# Reading the interface between a helical minibinder and a DUF4065 protein

## The starting design

The starting design is a minibinder of 63 residues that lays two helices against a DUF4065 domain-containing protein from an unclassified member of the Nitrososphaerota. Every structure and binding outcome here is a computed prediction, with no affinity measurement behind it.

Target sequence: MGAEASGKKEGGRMSPTVKPPTMEEYRGLYEAYLARTANAKIEPFLRMLYDNKLIDCGTNPQKSELDTRIKIQKFVYFAQACFGLNFDYRHTLYIYGPHSPTLANDYFRIRDIKDVPSGEPGSWPREREFLDFAKEHNDVDWLEIASTLVYLHKVYRVPADDLIDYAERIKRKFPRPQTEGVCSEMRHAGFIG

Starting binder sequence: MDKEVRKALKEFVMALLEERQKLHILKEKTNNDAIKKFLDKMAKMLDKIIEEIGKILEKSQKQ

Computed backbone of the complex, before any changes:
């Protein structure tokens, strides 16, 4: 959250007025600070999803492209909302669950995910937890329901006991038992209180 | 908060959520930039109203 003002301070020629850390210590502390406060990088994250077979550039381009777009939106949403990796995308509740137009613009610039170099999306202590979650729940319908429930709960402050009623009102295409099942899984995992 | 008032506010929020979803649908169906901007403004206003009622309901549940 604090990286917005950091761009021009690096390489400054100012001498400090107090006893500073050594130049090496200063550089290390500053770089660690930037890494913890910088927004995560979307391209390495998307390549990570591809390498873990969570998104598919696929055998049916039209169907895979829609499913891939939905999965990207939901996996980024969960990474931010539940797993502590902040890209600073702002999702709003859309027809297919939470959606960020800025994120859509960013991934449309990628012509082939296989050509994106590997790398770390950011400092991410909960990366393994996220990957386990994503591999267990790599289904577009499950992800749409789960992300809608989390959004209702975290953004609109809907209590856990009311989530099914709210979700049914706006997500008529899923039978209630399916939504109840997803909600139960998310409550057991601790993402819904 | 009165149980009947709480139920009415919950129903009101669910109705606002339905209207919020309709704004997305309308925005997808129009090519008019002025209408799109108006729909975005309405959507932001609805989001704020829904969020504020949610805060009220949350506080009343914890008393």
């Amino acid at each position: 959250m604090g990286a917005e003002a950091s761009g021009k301070k690096e390489g400054g020629r100012m001498s400090p007025t107090v006893k500073p850390p050594t130049m090496e210590e200063y550089r290390g502390l500053y770089e660690a600070y930037l890494a913890r406060t910088a927004n995560a990088k979307i391209e390495p994250f998307l390549r990570m999803l591809y390498d873990n077979k969570l998104i598919d550039c696929g055998t049916n381009p039209q169907k895979s492209e829609l499913d891939t777009r939905i999965k990207i939106q939901k996996f980024v949403y969960f990474a931010q909302a539940c797993f502590g990796l902040n890209f600073d995308y702002r999702h709003t509740l859309y027809i297919y669950g939470p959606h960020s137009p800025t994120l859509a613009n960013d991934y449309f610039r990628i012509r082939d995910i296989k050509d994106v170099p590997s790398g770390e999306p950011g400092s991410w202590p909960r990366e393994r937890e996220f990957l386990d979650f994503a591999k267990e729940h790599n289904d577009v319908d499950w992800l749409e329901i789960a992300s809608t429930l989390v959004y209702l709960h975290k953004v609109y402050r809907v209590p856990a006991d009311d989530l099914i009623d709210y979700a049914e009102r706006i997500k008529r295409k899923f039978p209630r038992p399916q939504t109840e099942g997803v909600c139960s899984e998310m409550r057991h995992a601790g993402f819904i209180g | 908060m009165d149980k009947e008032v709480r139920k009415a506010l919950k129903e009101f929020v669910m109705a606002l959520l339905e209207e919020r979803q309709k704004l997305h649908i309308l925005k997808e169906k129009t090519n008019n930039d002025a209408i799109k901007k108006f729909l975005d403004k309405m959507a932001k206003m609805l989001d704020k109203i829904i969020e504020e009622i949610g805060k009220i309901l949350e506080k009343s549940q914890k008393q």

The binder's first helix runs along the target's Asp162, Asp165, Tyr166, Arg169 and Ile170 and reaches a loop bearing Leu93 and Tyr94. Its second helix lies against the target's Val155, Tyr156 and Arg157. Each round makes one replacement in the binder and compares it with the baseline, the best design up to that point.

## Round 1: Val13Gln

Val13, in the binder's first helix, packs against the target's Tyr166. How does Val13Gln affect complex formation?

Prediction: Complex formation is favoured, and Val13Gln enters the baseline.

Gln13 keeps the packing and adds hydrogen bonds to Tyr166 and to the backbone of the target's Tyr156. The gain probably comes from its longer reach and its amide, which can pair with polar groups that valine cannot satisfy.

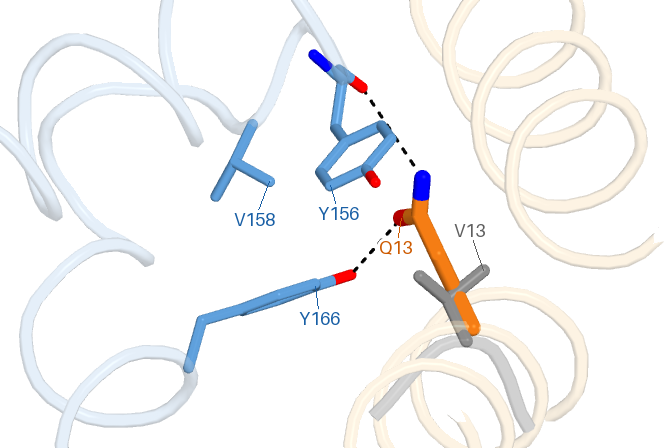
Val13Gln beside the target's Tyr156, Val158 and Tyr166, with the old side chain in gray, the new one in orange and target residues in blue. Here and below, any dashes link polar atoms that lie close in one sampled model; only those that persist from model to model count as bonds in the text.

## Round 2: Met14Ile

Met14, next along the binder's first helix, rests on the target's Tyr166 and Arg169. Does Met14Ile compromise recognition of the target?

Prediction: Yes, recognition is compromised, so Met14 stays.

Ile14 touches the same two residues, but contacts farther along the helix disappear. The binder's Glu18 stops packing on Arg169, its Gln21 leaves the target's Ile170, and its His24 loses a hydrogen bond to the target's Leu93 backbone. A stiff, branched side chain may seat the helix less well than flexible methionine.

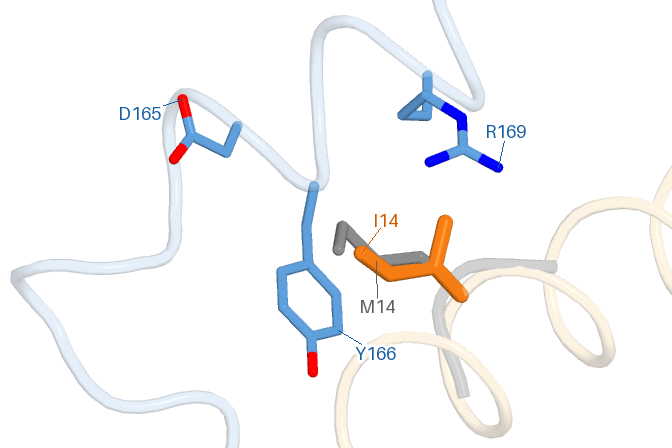
Met14Ile with the target's Asp165, Tyr166 and Arg169.

## Round 3: Glu18Lys

Glu18, in the binder's first helix, packs on the target's Arg169 and forms salt bridges with both Arg169 and Arg172. If Glu18Lys were made, would binding suffer?

Prediction: Yes, binding would suffer. The baseline keeps Glu18.

Lys18 only grazes the target's Arg169 and Ile170, and the binder's Gln21 slips off Ile170. The replacement both removes salt bridges and puts a positive charge near two arginines, and this round alone cannot separate those effects.

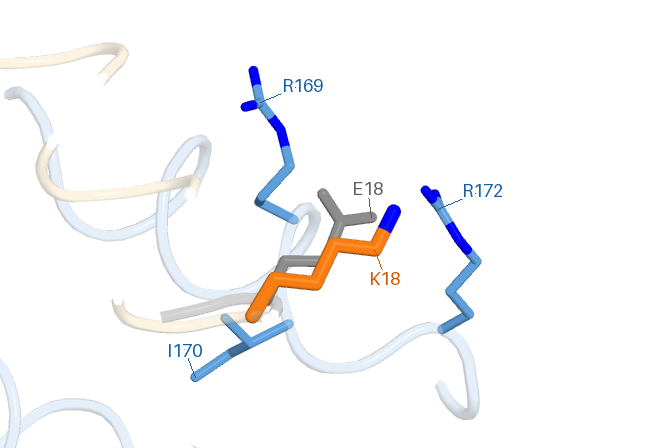
Glu18Lys with the target's Arg169, Ile170 and Arg172.

## Round 4: Lys10Glu

Lys10, early in the binder's first helix, forms a salt bridge with the target's Asp162. What does Lys10Glu do to complex formation?

Prediction: Complex formation is strongly disfavoured, and Lys10 is retained.

The variant has no reliable modelled pose, so its contacts cannot be read. Loss of the attraction to Asp162 is a likely cause, perhaps compounded by repulsion between two acidic side chains.

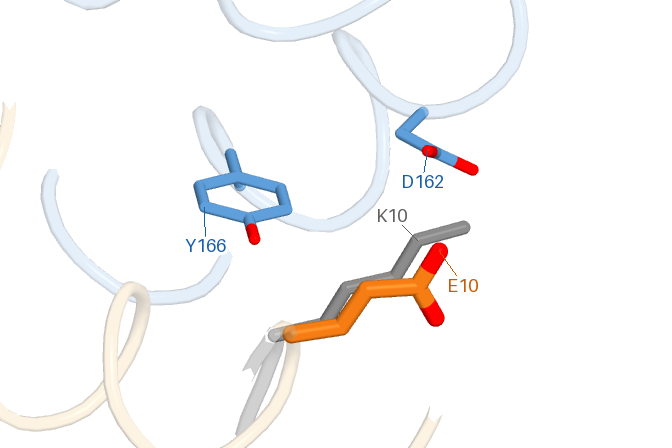
Lys10Glu with the target's Asp162 and Tyr166.

## Round 5: Gly54Glu

Gly54, in the binder's second helix, makes only glancing contact with the target's Tyr156 and Arg157. Does Gly54Glu impair recognition?

Prediction: Yes, recognition is severely impaired. Gly54 stays.

The modelling cannot place this variant on the target with confidence. Although glutamate might seem a good partner for Arg157, glycine probably lets the helix approach so closely that a long side chain has no room. A position with few contacts can still be tightly constrained.

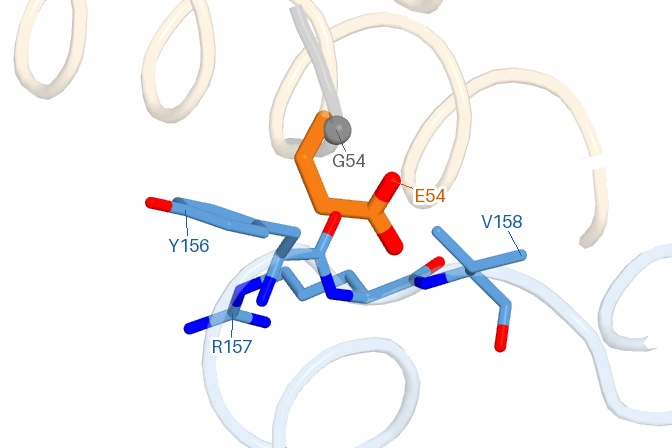
Gly54Glu, with the variant overlaid on the baseline's pose, beside the target's Tyr156, Arg157 and Val158.

## Round 6: Glu51Lys

Glu51, in the binder's second helix, packs against the target's Val155 and Tyr156. Would binding suffer with Glu51Lys?

Prediction: No, binding would improve greatly. Glu51Lys joins Val13Gln in the baseline.

Lys51 itself packs only on Tyr156, and the new contacts appear on the first helix. The binder's Arg20 and Gln21 gain hydrogen bonds to the backbone of the target's Leu93 and Tyr94, respectively, and its Ile25 packs on the target's Ile95. Replacing the acid may let the whole binder settle better against that loop, though the local contacts do not explain how.

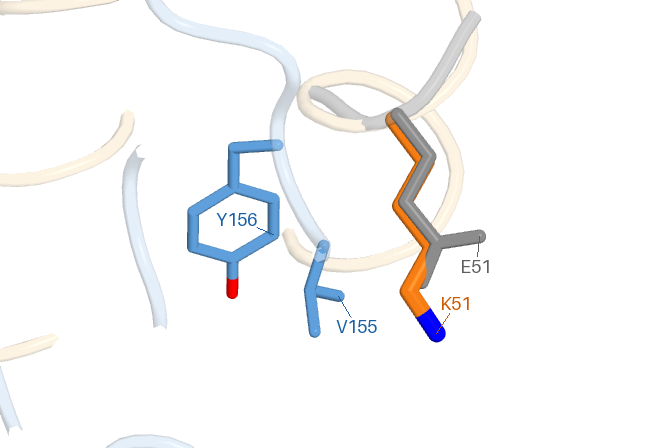
Glu51Lys with the target's Val155 and Tyr156.

## Round 7: Lys55Glu

Lys55, in the binder's second helix, packs against the target's Arg157, which is also positively charged. How does complex formation respond to Lys55Glu?

Prediction: Complex formation is essentially unaffected, and the baseline keeps Lys55.

Glu55 preserves the packing and adds a salt bridge with Arg157. The extra pairing may be worth little because the binder's Glu58 already engages that arginine, or because water competes for the charges.

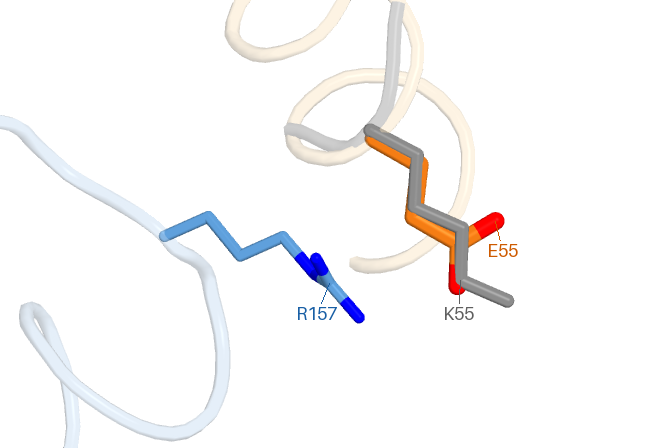
Lys55Glu with the target's Arg157.

## Round 8: Glu58Asn

Glu58, late in the binder's second helix, packs on the target's Arg157 and forms a salt bridge with it. Is recognition compromised by Glu58Asn?

Prediction: Yes, recognition weakens, so Glu58 remains.

Asn58 still packs on Arg157 but, being neutral, cannot make the salt bridge. This suggests that the arginine benefits from having an acidic partner, even though a second one adds little.

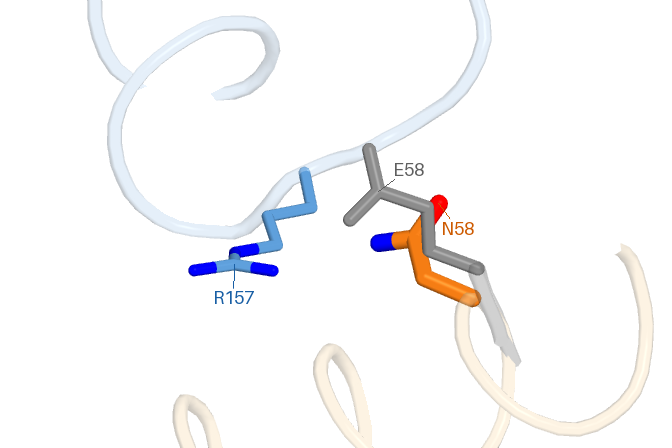
Glu58Asn with the target's Arg157.

## Round 9: Gln21Phe

Gln21, in the binder's first helix, hydrogen bonds to the backbone of the target's Tyr94 and packs on its Ile170. If Gln21Phe were made, would binding weaken?

Prediction: No, it would hold roughly steady. Gln21 stays in the baseline.

Phe21 gives up the hydrogen bond and packs on the target's Tyr94, Ile95 and Ile170, while the binder's Leu17 also gains contact with Ile170. The added hydrophobic packing appears to offset the lost polar bond.

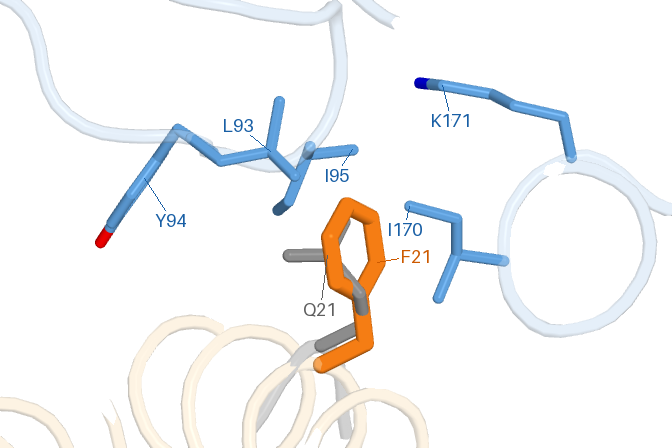
Gln21Phe with the target's Leu93, Tyr94, Ile95, Ile170 and Lys171.

## Round 10: Asp47Asn

Asp47, in the binder's second helix, hydrogen bonds to the target's Tyr156. What effect does Asp47Asn have on complex formation?

Prediction: Complex formation is about as favourable as before, and Asp47 is kept.

Asn47 makes a hydrogen bond to the same tyrosine, and the binder's Lys51 picks up packing on the target's Val155. A tyrosine hydroxyl can pair with either an acid or an amide, so the charge seems dispensable.

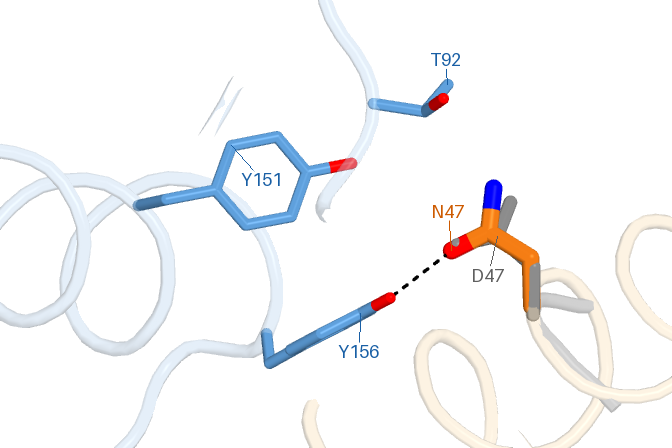
Asp47Asn with the target's Thr92, Tyr151 and Tyr156.

## Round 11: Glu11Leu

Glu11, in the binder's first helix, forms a salt bridge with the target's Arg169. Does Glu11Leu compromise recognition?

Prediction: No, recognition is largely unchanged. The baseline keeps Glu11.

Leu11 makes no lasting contact with the target. The lost salt bridge apparently contributes little, perhaps because the binder's Glu18 also pairs with Arg169.

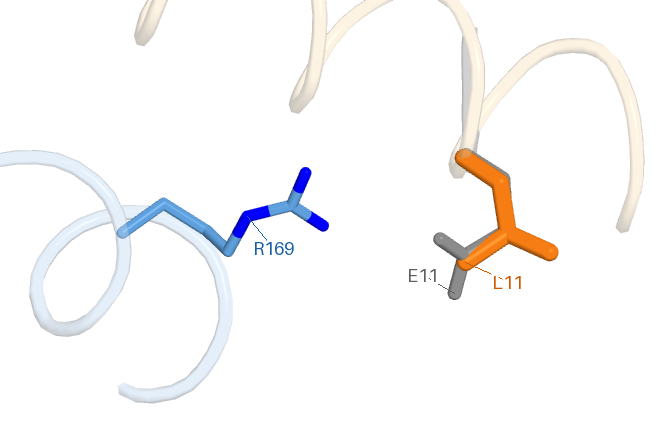
Glu11Leu with the target's Arg169.

## Round 12: Glu18Ser

The binder's Glu18 still packs on the target's Arg169 and pairs with the charges of Arg169 and Arg172. Would Glu18Ser harm binding?

Prediction: No, binding would stay about level. Glu18 is retained.

Ser18 packs on Arg169 without either salt bridge. The setback in round 3 therefore probably owes more to lysine's charge or length than to the missing glutamate, although the baseline has since changed. The binder's Glu11 remains available to Arg169, so these rounds do not show that both acids can go together.

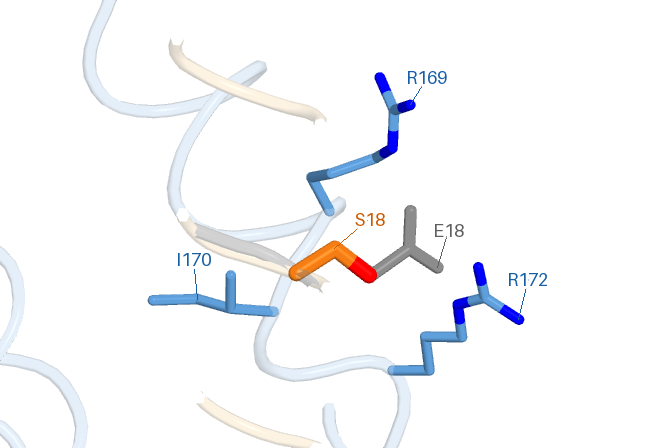
Glu18Ser with the target's Arg169, Ile170 and Arg172.

## Round 13: Lys10Met

The binder's Lys10 holds its salt bridge with the target's Asp162. How does complex formation fare with Lys10Met?

Prediction: Complex formation is heavily disfavoured, and Lys10 stays.

Met10 packs on Asp162 but offers no charge. Distant contacts also go: the binder's Gln21 loses its hydrogen bond to the target's Tyr94 backbone, its Ile25 leaves Ile95, and its Lys55 leaves Arg157. Since a neutral side chain of similar length fares badly, as glutamate does, the positive charge itself probably anchors the binder.

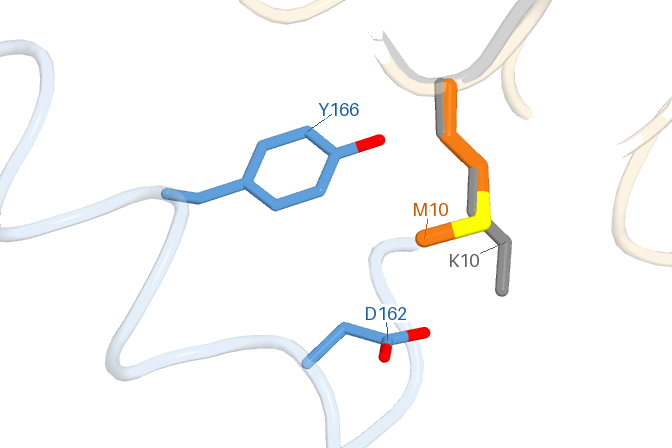
Lys10Met with the target's Asp162 and Tyr166.

## Round 14: Lys51Met

The binder's Lys51, introduced in round 6, packs on the target's Tyr156. Does Lys51Met weaken recognition?

Prediction: No, recognition is much the same, and the baseline keeps Lys51.

Met51 packs on the target's Val155 and Tyr156, and the binder's Asp47 gains packing on Tyr156. With methionine matching lysine, the earlier gain likely comes from removing glutamate's negative charge beside these uncharged residues, with no need for a positive one.

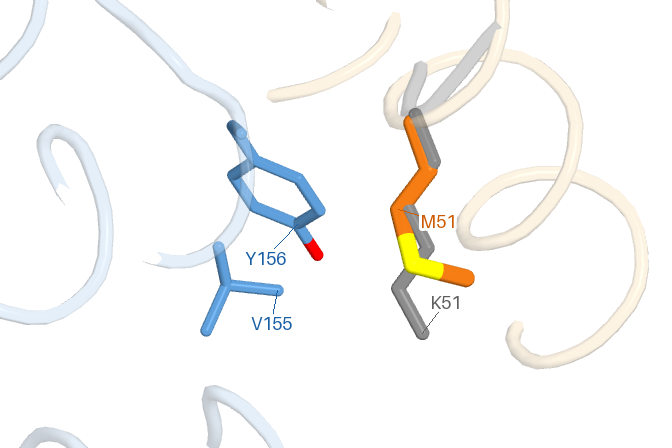
Lys51Met with the target's Val155 and Tyr156.

## Round 15: Glu18Lys

The binder's Glu18 lies on the target's Arg169 and bridges to Arg169 and Arg172, now in a baseline carrying Lys51. Would binding suffer with Glu18Lys in this setting?

Prediction: Yes, binding would again suffer. Glu18 remains.

Lys18 packs on Arg169 without the salt bridges, and the binder's Asp47 gains packing on the target's Tyr156. Serine loses the same bridges at little cost, so repulsion between lysine and the arginines is the likeliest explanation.

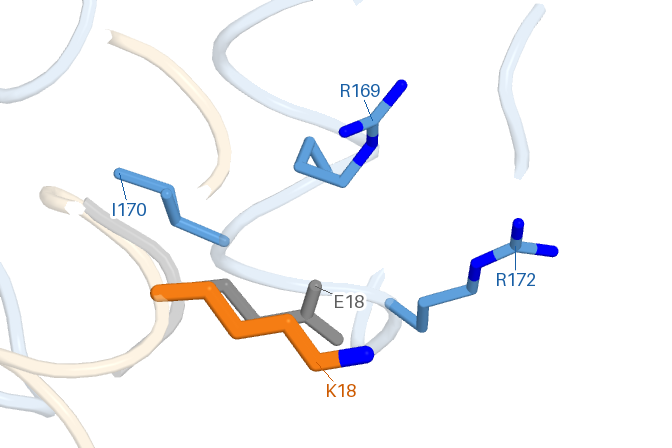
Glu18Lys with the target's Arg169, Ile170 and Arg172.

## The final design

The best design overall carries Val13Gln and Glu51Lys. It is predicted to bind far better than the starting design, and its interface is modelled with confidence.

Final binder sequence: MDKEVRKALKEFQMALLEERQKLHILKEKTNNDAIKKFLDKMAKMLDKIIKEIGKILEKSQKQ

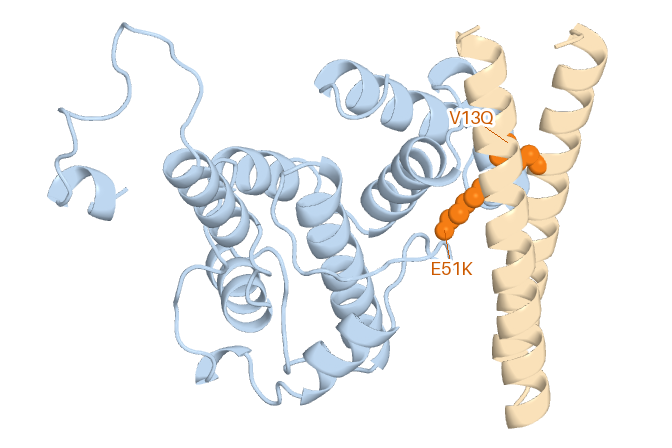
The whole final complex, with the target in pale blue, the binder in pale orange and the side chains that differ from the start as orange spheres.

## What this target wants from a binder

On the binder's first helix, the predictions favour a positive charge at position 10 facing the target's Asp162, glutamine over valine at 13 for hydrogen bonds to Tyr166 and the Tyr156 backbone, and methionine over isoleucine at 14. Binder position 21 accepts either a hydrogen-bonding amide or an aromatic ring near the target's Tyr94 and Ile170. The binder's Leu17 and Ile50 pack on the target's Tyr156, and its Arg20, His24, Ile25 and Glu28 engage the loop from Leu93 to Ile95, though none of these is tested by replacement.

On the second helix, the predictions favour a hydrogen-bonding group at 47 for the target's Tyr156, a long, non-acidic side chain at 51, glycine at 54 and an acid at 58 for the target's Arg157.

They argue against glutamate at binder positions 51 and 54, lysine at 18, and above all removing the charge at 10 or reversing it. Salt bridges are unequal here: those from positions 10 and 58 appear to support binding, while those from 11 or 18 can be lost, and one from 55 added, with little predicted change.